The starting design was a nanobody of 125 residues, set against a largely helical surface of a MADF domain-containing protein from Obtectomera. All structures and binding effects here were model predictions and should not be taken for experimental findings.

The target sequence: MACSKEKEVLFNVLDLYRDMPYLWLKSHKDYSNQPLRTEGFRVLLEIYKTFDEKATVKTIKNKLMNMRTNANARFANELAAVFSRV

The starting nanobody: QVQLQESGGGLVQPGGSLRLSCAASGLTRRYPEWGWFRQAPGKEREFVAMIRWVTGTTDYADSVKGRFTISRDNGKNTVYLQMDSLKPEDTAVYYCAAARSLSPYYYDEERYKSWGQGTQVTVSS

Here is the predicted structure of the unmutated complex.
Amino acid sequence: MACSKEKEVLFNVLDLYRDMPYLWLKSHKDYSNQPLRTEGFRVLLEIYKTFDEKATVKTIKNKLMNMRTNANARFANELAAVFSRV
Amino acid sequence: QVQLQESGGGLVQPGGSLRLSCAASGLTRRYPEWGWFRQAPGKEREFVAMIRWVTGTTDYADSVKGRFTISRDNGKNTVYLQMDSLKPEDTAVYYCAAARSLSPYYYDEERYKSWGQGTQVTVSS
């Protein structure tokens, strides 16, 4: 699965996720802005659907959460770059 | 990593109409918010209209509400600005721009990372 279509799509998701701090930076003033968060995840979902057409917002939320908390995350370097902007 | 090309500008009489187009190519899915800005001679660039690509949500500067309409064509990666009831005050260079994030409150040009070259709109007798 490394270097698969999913890896390429997840890099594109993470690239955009990095520029949406209200989705991951708890100190962001809009961190609790549910309409903005919902639309942000739908945008990320549209990217991820190029890999998995049946994915849902729950799918992409779970994928991103698992990458944050899992020591064996496949995109550890890219995820670190996202959170290094704190 | 998105290229923007505006078209449709020109000279029009007061009360007339123009339709601007912004054709996008490249990584368009990475830009969830698209907008039009304008810069009149001697003035700072100002926000005109915004559309969010996924939801179709729009917003407008107060000075153009009810006269201008932003829209999109999903199949052509193109954003449009229909400008009706044009006034001399609308004379400006109009720029298409795209942002990598969503604007919750106001539309600062600093958030828009990709810009077209601009198209001149002139409203005069």

Residues were numbered sequentially along each chain, without an antibody numbering scheme. All three binding loops met the target. In CDR1, Arg30 reached the target's Asn12 and Asp15, and Pro32 rested on its Val43. CDR2 used Arg52 and Thr55 to hold the target's Glu39, with Val54 lying against its Val43 and Glu46. CDR3 ran from the target's Asp15 and Asp19, past its Tyr22 and Leu36, to a loop bearing its Lys29 and Asp30. Each variant was built on the best design so far, the parent, and compared with it.

The first variant was R29K+R100Y. The binder's Arg29 only grazed the target's Leu16, Glu46, Ile47 and Thr50, while Arg100 formed salt bridges with its Asp15 and Asp19 and lay against Leu16. For binding, the pair was predicted to be harmful. No reliable pose emerged. Lysine kept a positive charge and tyrosine did not, which made position 100 the likelier cause, though the pair could not settle that.

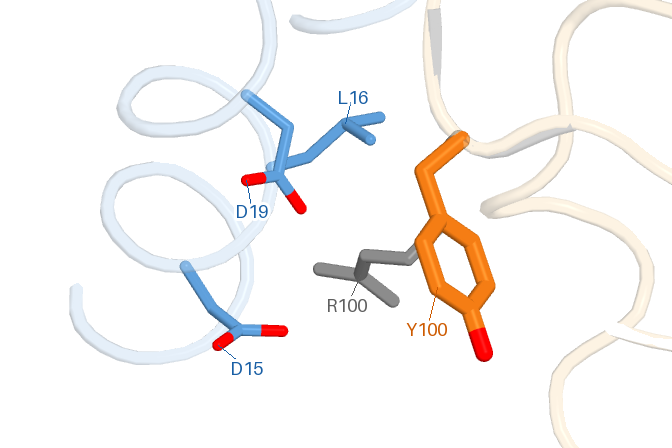
R100Y, overlaid on the parent's pose near Asp15, Leu16 and Asp19, with the old side chain gray, the new one orange and target residues blue. These views use one predicted model apiece and draw its polar contacts as dashes; the description keeps to bonds found in a majority of the models.

Y106F removed a hydroxyl from a CDR3 tyrosine that had no consistent contact with the target. The computed verdict was neutral. Phenylalanine made no steady contact either, so the hydroxyl presumably had little to do at the interface. The parent stayed.

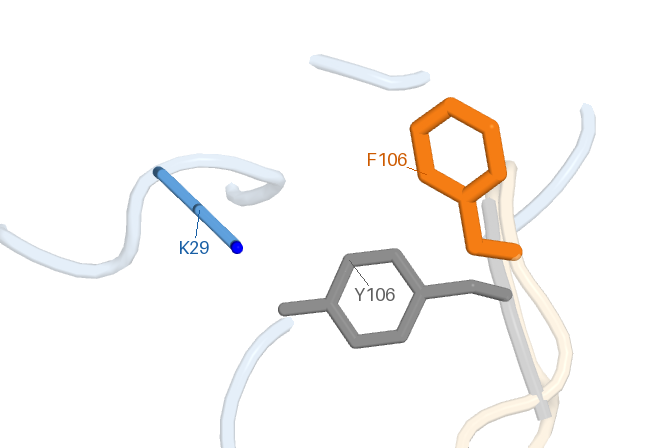
Y106F, with the target's Lys29.

Next came R100Y alone, at the arginine that bridged the target's two aspartates and hydrogen-bonded to the backbone of Asp15. The bottom line was poorer predicted binding, with no dependable pose. This replacement was therefore enough to do harm by itself, probably because a neutral ring could not satisfy two neighboring carboxylates as a guanidinium group could.

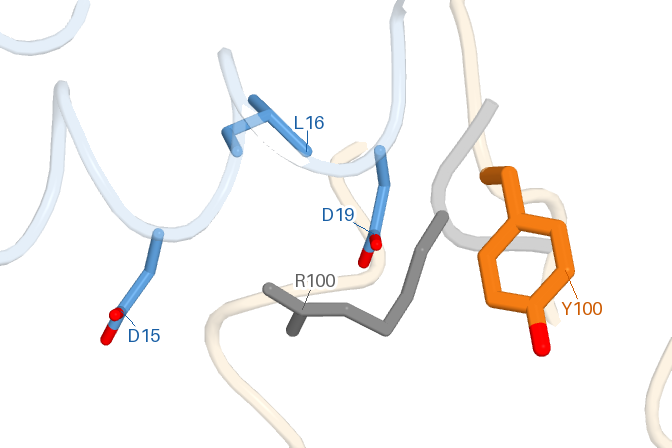
R100Y, with the target's Asp15, Leu16 and Asp19.

R29K+R30N+L102I changed the lightly engaged Arg29, along with Arg30, which hydrogen-bonded to the target's Asn12 and paired with its Asp15. It also changed Leu102, which lay on the target's Leu36 and Glu39 and made a backbone hydrogen bond to its Tyr22. As modeled, the combination appeared to impair binding. The nanobody could not be placed with confidence. Asparagine may have been too short for position 30, but the blame could not be divided.

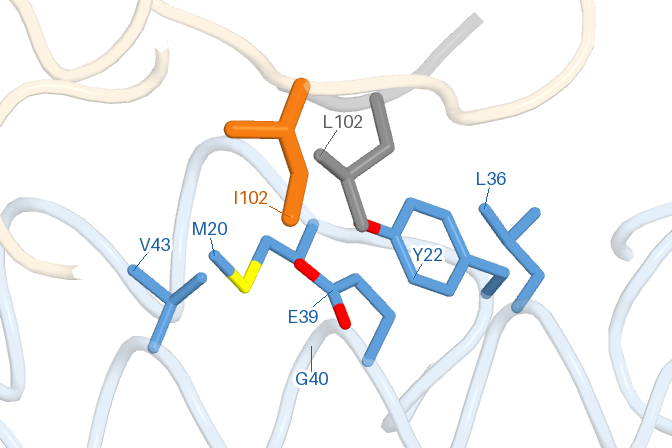
L102I, with target residues including Tyr22, Leu36 and Glu39.

R30K+L102I revisited the arginine at the target's Asp15 and the leucine at its Leu36. For binding, this was computed to be detrimental, and again the pose was uncertain. Keeping a positive charge at position 30 was evidently not sufficient. Isoleucine at 102 was common to both of these variants, but had not been tested alone.

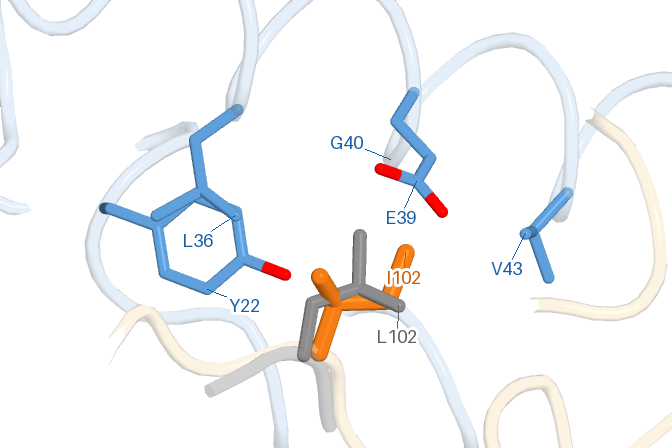
L102I, with the target's Tyr22, Leu36, Glu39, Gly40 and Val43.

R30M+W34Y replaced the same arginine, with its polar links to the target's Asn12 and Asp15, and a tryptophan that had no steady target contact. With these replacements, the model suggested, binding would probably be improved. Met30 lay against Asn12 and Asp15 and also reached the target's Leu16, while Tyr34 stayed out of contact. Elsewhere, the binder's Arg100 and Pro104 lost some packing, on Asp19 and Asp30 respectively. A flexible, nonpolar chain covering Leu16 may have been worth more than an exposed salt bridge, although Tyr34 could have helped indirectly. This variant became the parent.

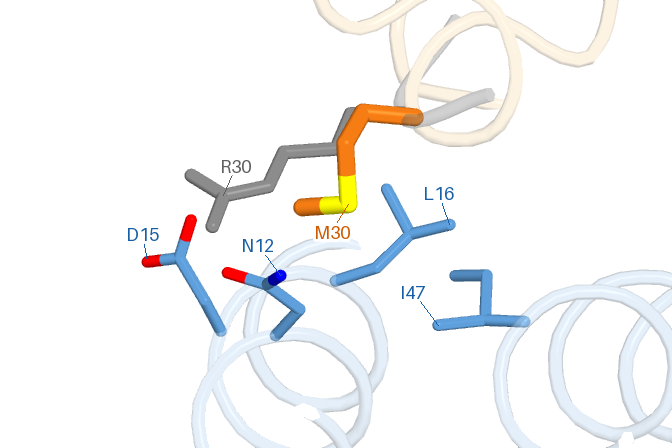
R30M, with the target's Asn12, Asp15, Leu16 and Ile47.

R29L+M30R+L102V followed. In the new parent, Arg29 had a salt bridge and a hydrogen bond with the target's Glu46 and touched its Ile47 and Thr50. Met30 covered Leu16, and Leu102 sat on Leu36 and Glu39. The predicted effect was very harmful, and no trustworthy pose remained. Undoing the methionine may have contributed, but arginine had supported a pose in the starting design, so it was unlikely to be the whole explanation.

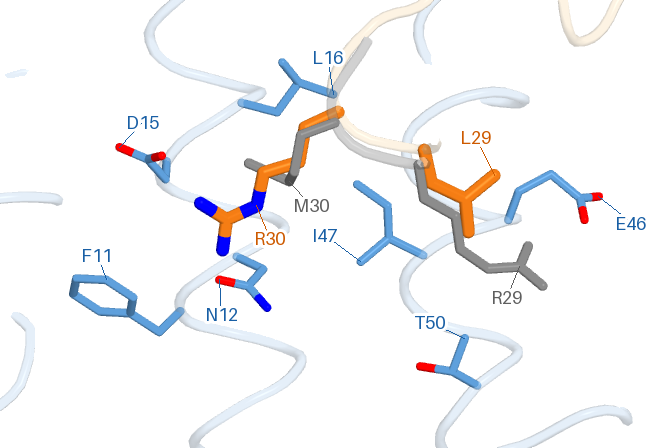
M30R and R29L, overlaid on the parent's pose near the target's Asp15, Leu16, Glu46 and Ile47.

R100L+S101T altered the arginine paired with the target's Asp15 and Asp19, and a serine that just brushed Asp19. The computed verdict was strongly destabilizing, with no convincing placement. Like tyrosine, leucine offered the aspartates no opposite charge, which was a plausible cause. Threonine's share was unknown.

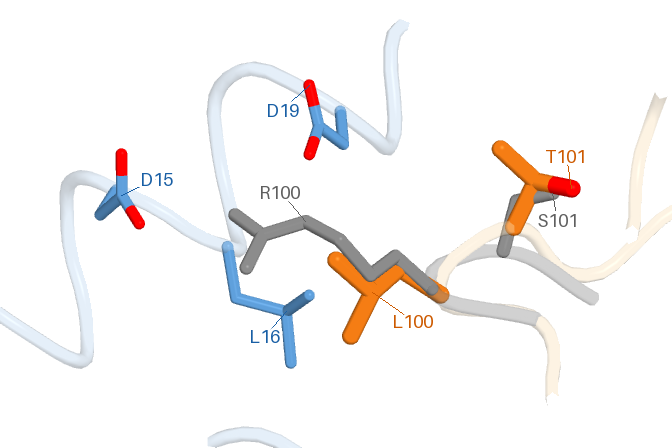
R100L and S101T, overlaid on the parent's pose near the target's Asp15, Leu16 and Asp19.

R52Y+P104Q+Y105R spanned two loops. Arg52 formed a salt bridge with the target's Glu39, Pro104 rested on its Leu36, and Tyr105 hydrogen-bonded to its Asp30. The result was far poorer predicted binding. Without a reliable pose there were no new contacts to read. Losing proline might have loosened CDR3, but all three replacements disturbed existing contacts.

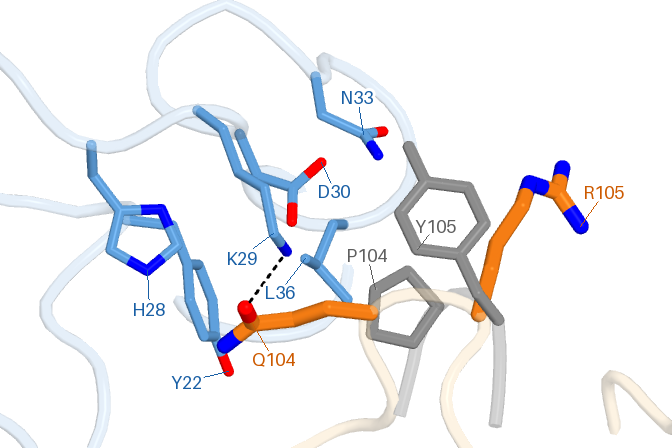
P104Q and Y105R, with target residues including Lys29, Asp30 and Leu36.

M30S+L102P changed the methionine on the target's Asn12, Asp15 and Leu16, and the leucine on its Leu36 and Glu39. In the model, this appeared to impair binding severely, leaving the pose unresolved. Serine was probably too small to cover the same surface, and proline would have constrained the loop's backbone. Either could have been responsible.

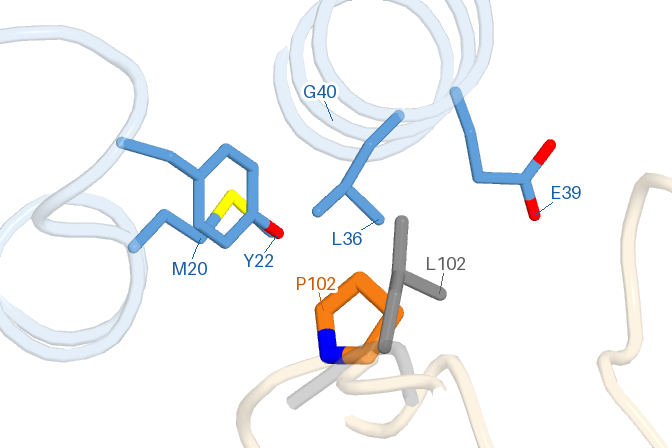
L102P, with target residues including Tyr22, Leu36 and Glu39.

R52M+Y105F removed the charge facing the target's Glu39 and the hydroxyl facing its Asp30. For binding, the pair was predicted to be highly detrimental, and no firm pose was found. Giving up two polar contacts together, perhaps with little packing in return, may have been too much. That did not make either one indispensable.

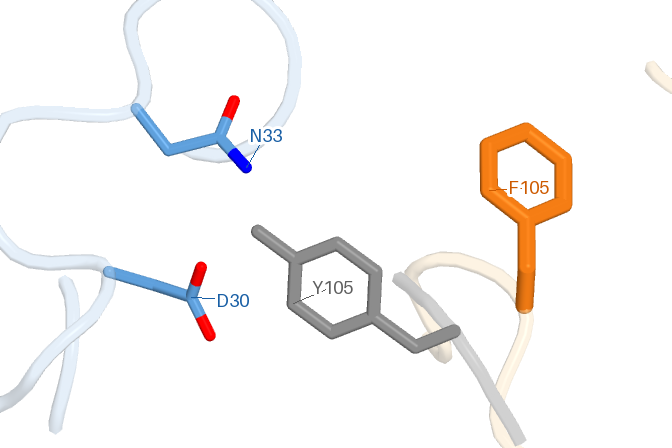
Y105F, overlaid on the parent's pose near the target's Asp30 and Asn33.

R29A+V54A+L102I involved Arg29 at the target's Glu46, Val54 on its Arg42 and Val43, and Leu102 on its Leu36 and Glu39. Were these made, predicted binding would be badly compromised. The placement was again unreliable. Two alanines would have stripped side-chain surface from the interface, and isoleucine at 102 once more appeared in a weaker design, still without being isolated.

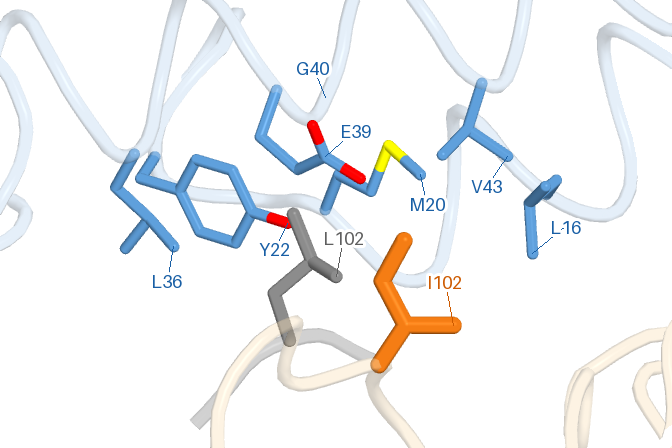
L102I, with target residues including Leu16, Tyr22, Leu36 and Glu39.

P32F was a single replacement at the CDR1 proline resting on the target's Val43. It was computed to be very harmful to binding, and gave no credible pose. The large ring probably did not fit where the compact proline had, and the loop may also have needed proline's rigidity.

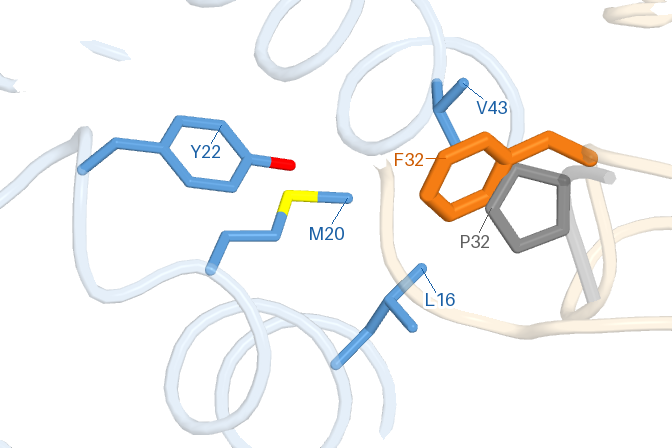
P32F, with the target's Leu16, Met20, Tyr22 and Val43.

R29L+R52W+L102V replaced the arginines paired with the target's Glu46 and Glu39, and shortened the leucine on its Leu36 and Glu39. The computed verdict was stabilizing, and this became the parent. Leu29 made only glancing contact. Trp52 lay across Leu36 and Glu39, and Val102 touched both while its backbone hydrogen-bonded to the target's Tyr22. The binder's Ser101 gained packing on Asp19 and its Tyr105 a hydrogen bond to Lys29, while Met30 loosened from Asp15, and Arg100 from Leu16 and Asp19.

R29L and L102V had both appeared in a much weaker variant, which had arginine at 30 and 52, so their effect seemed to depend on context. Perhaps the broad tryptophan ring complemented the smaller valine around Leu36, though no replacement could be credited alone.

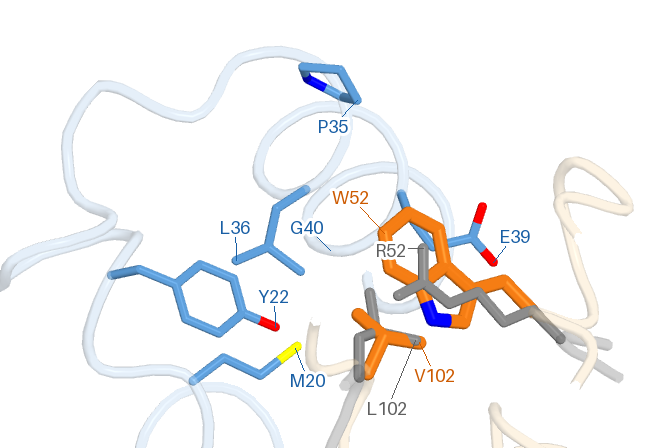
L102V and R52W, with target residues including Tyr22, Pro35, Leu36 and Glu39.

T55S took a methyl group from a threonine that touched the target's Glu39 and hydrogen-bonded to it through both backbone and side chain. The bottom line was improved predicted binding. Ser55 kept both hydrogen bonds and lost only the packing. The contacts did not explain the gain, though a less crowded hydroxyl might have approached the carboxylate more easily. This variant was carried forward as the parent.

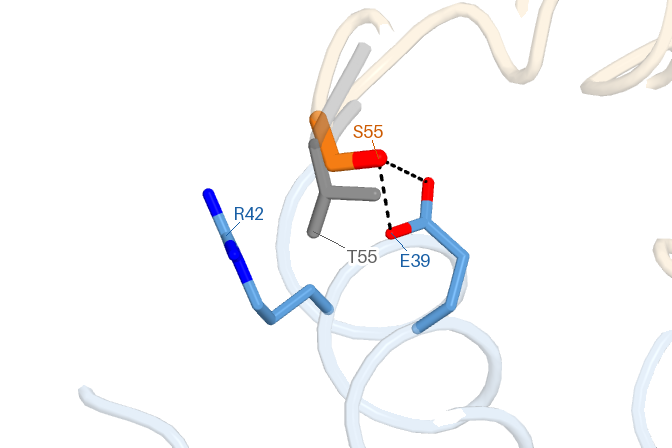
T55S, with the target's Glu39 and Arg42.

M30I+V54I+S101G touched all three loops. Met30 lay on the target's Asn12, Asp15 and Leu16, Val54 on its Arg42, Val43 and Glu46, and Ser101 on its Asp19. As modeled, the set appeared to weaken binding. Ile30 retained only Leu16, Ile54 lost Arg42, and Gly101 left Asp19 and merely skimmed Leu16 and Met20. Thinner contact at all three sites was the likely reason.

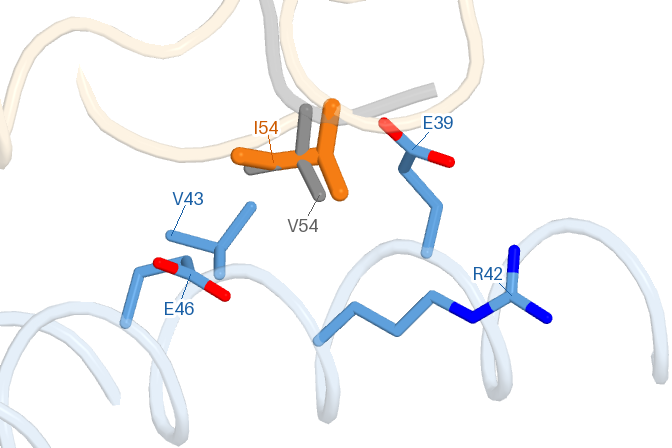
V54I, with the target's Glu39, Arg42, Val43 and Glu46.

Y105R replaced the tyrosine that leaned on the target's Lys29 and hydrogen-bonded to its Asp30. For binding, it was predicted to be about neutral. Arg105 kept neither contact and brought its positive charge close to Lys29. That this cost so little suggested a forgiving edge of the interface. The parent was retained.

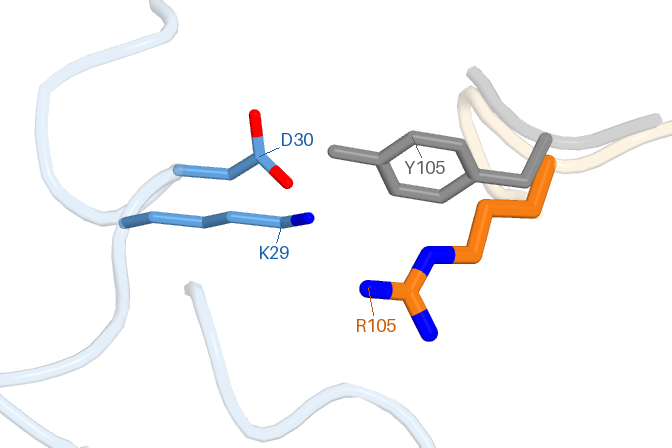
Y105R, with the target's Lys29 and Asp30.

P32V+S55R+P104V exchanged the prolines on the target's Val43 and Leu36, and the serine bonded to its Glu39. With these in place, the model indicated, binding would be greatly compromised. No secure pose survived. Both loops may have lost rigidity, and a long arginine, despite a charge suited to Glu39, may have crowded a site beside the target's Arg42.

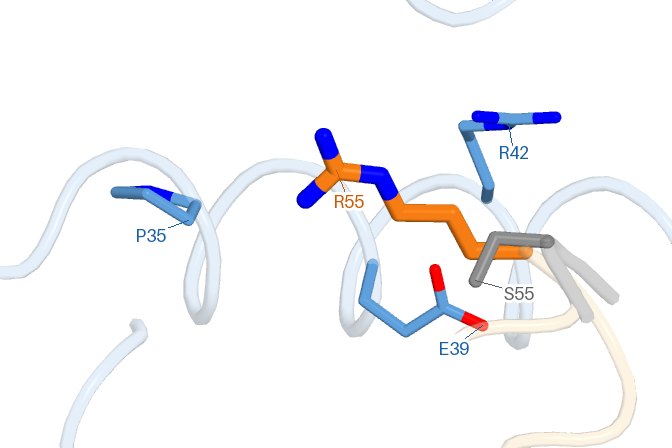
S55R, overlaid on the parent's pose near the target's Pro35, Glu39 and Arg42.

V54L lengthened the side chain lying on the target's Arg42, Val43 and Glu46. For predicted binding, it was inconsequential. Leu54 kept all three contacts and added a backbone hydrogen bond to Glu39, without a clear benefit. The site apparently had room for either residue, and the parent stayed.

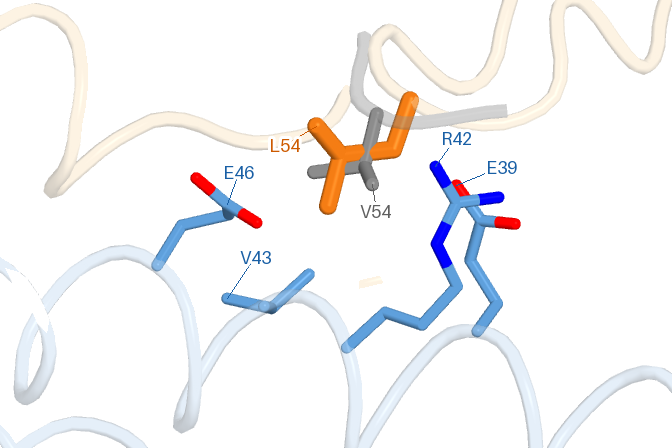
V54L, with the target's Glu39, Arg42, Val43 and Glu46.

The best design overall therefore carried R29L+R30M+W34Y+R52W+T55S+L102V. It was predicted to bind far better than the starting nanobody, with a confidently modeled interface in which Arg100 again paired with both aspartates.

Its sequence: QVQLQESGGGLVQPGGSLRLSCAASGLTLMYPEYGWFRQAPGKEREFVAMIWWVSGTTDYADSVKGRFTISRDNGKNTVYLQMDSLKPEDTAVYYCAAARSVSPYYYDEERYKSWGQGTQVTVSS

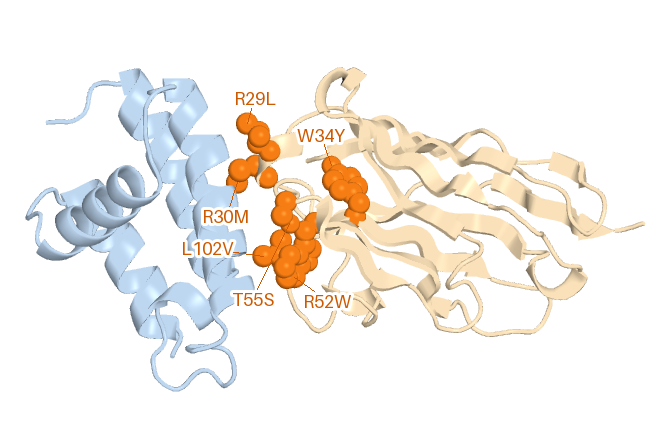
The final complex, with the target pale blue, the binder pale orange and side chains that differ from the start as orange spheres.

What the predictions favored against this target was one well-placed positive charge with close packing around it. That charge was the binder's Arg100, facing the target's Asp15 and Asp19. They favored a long, flexible, nonpolar methionine at binder position 30 over the target's Leu16, and a compact proline at 32 on its Val43. Around the target's Leu36 and Glu39, they favored tryptophan at 52 together with valine at 102, whose backbone bonded to Tyr22, and a small serine at 55 to hydrogen-bond to Glu39. Valine or leucine served at 54, Ser101 and Pro104 added packing, and positions 105 and 106 tolerated the single replacements tried.

The clearest things to avoid were an uncharged residue at 100 and a bulky ring at 32. On weaker evidence, from combined replacements, the predictions also disfavored short side chains at 30, isoleucine or proline at 102, arginine at 55 and the loss of Pro104. Acidic as this surface was, the best modeled design had given up three of its starting arginines.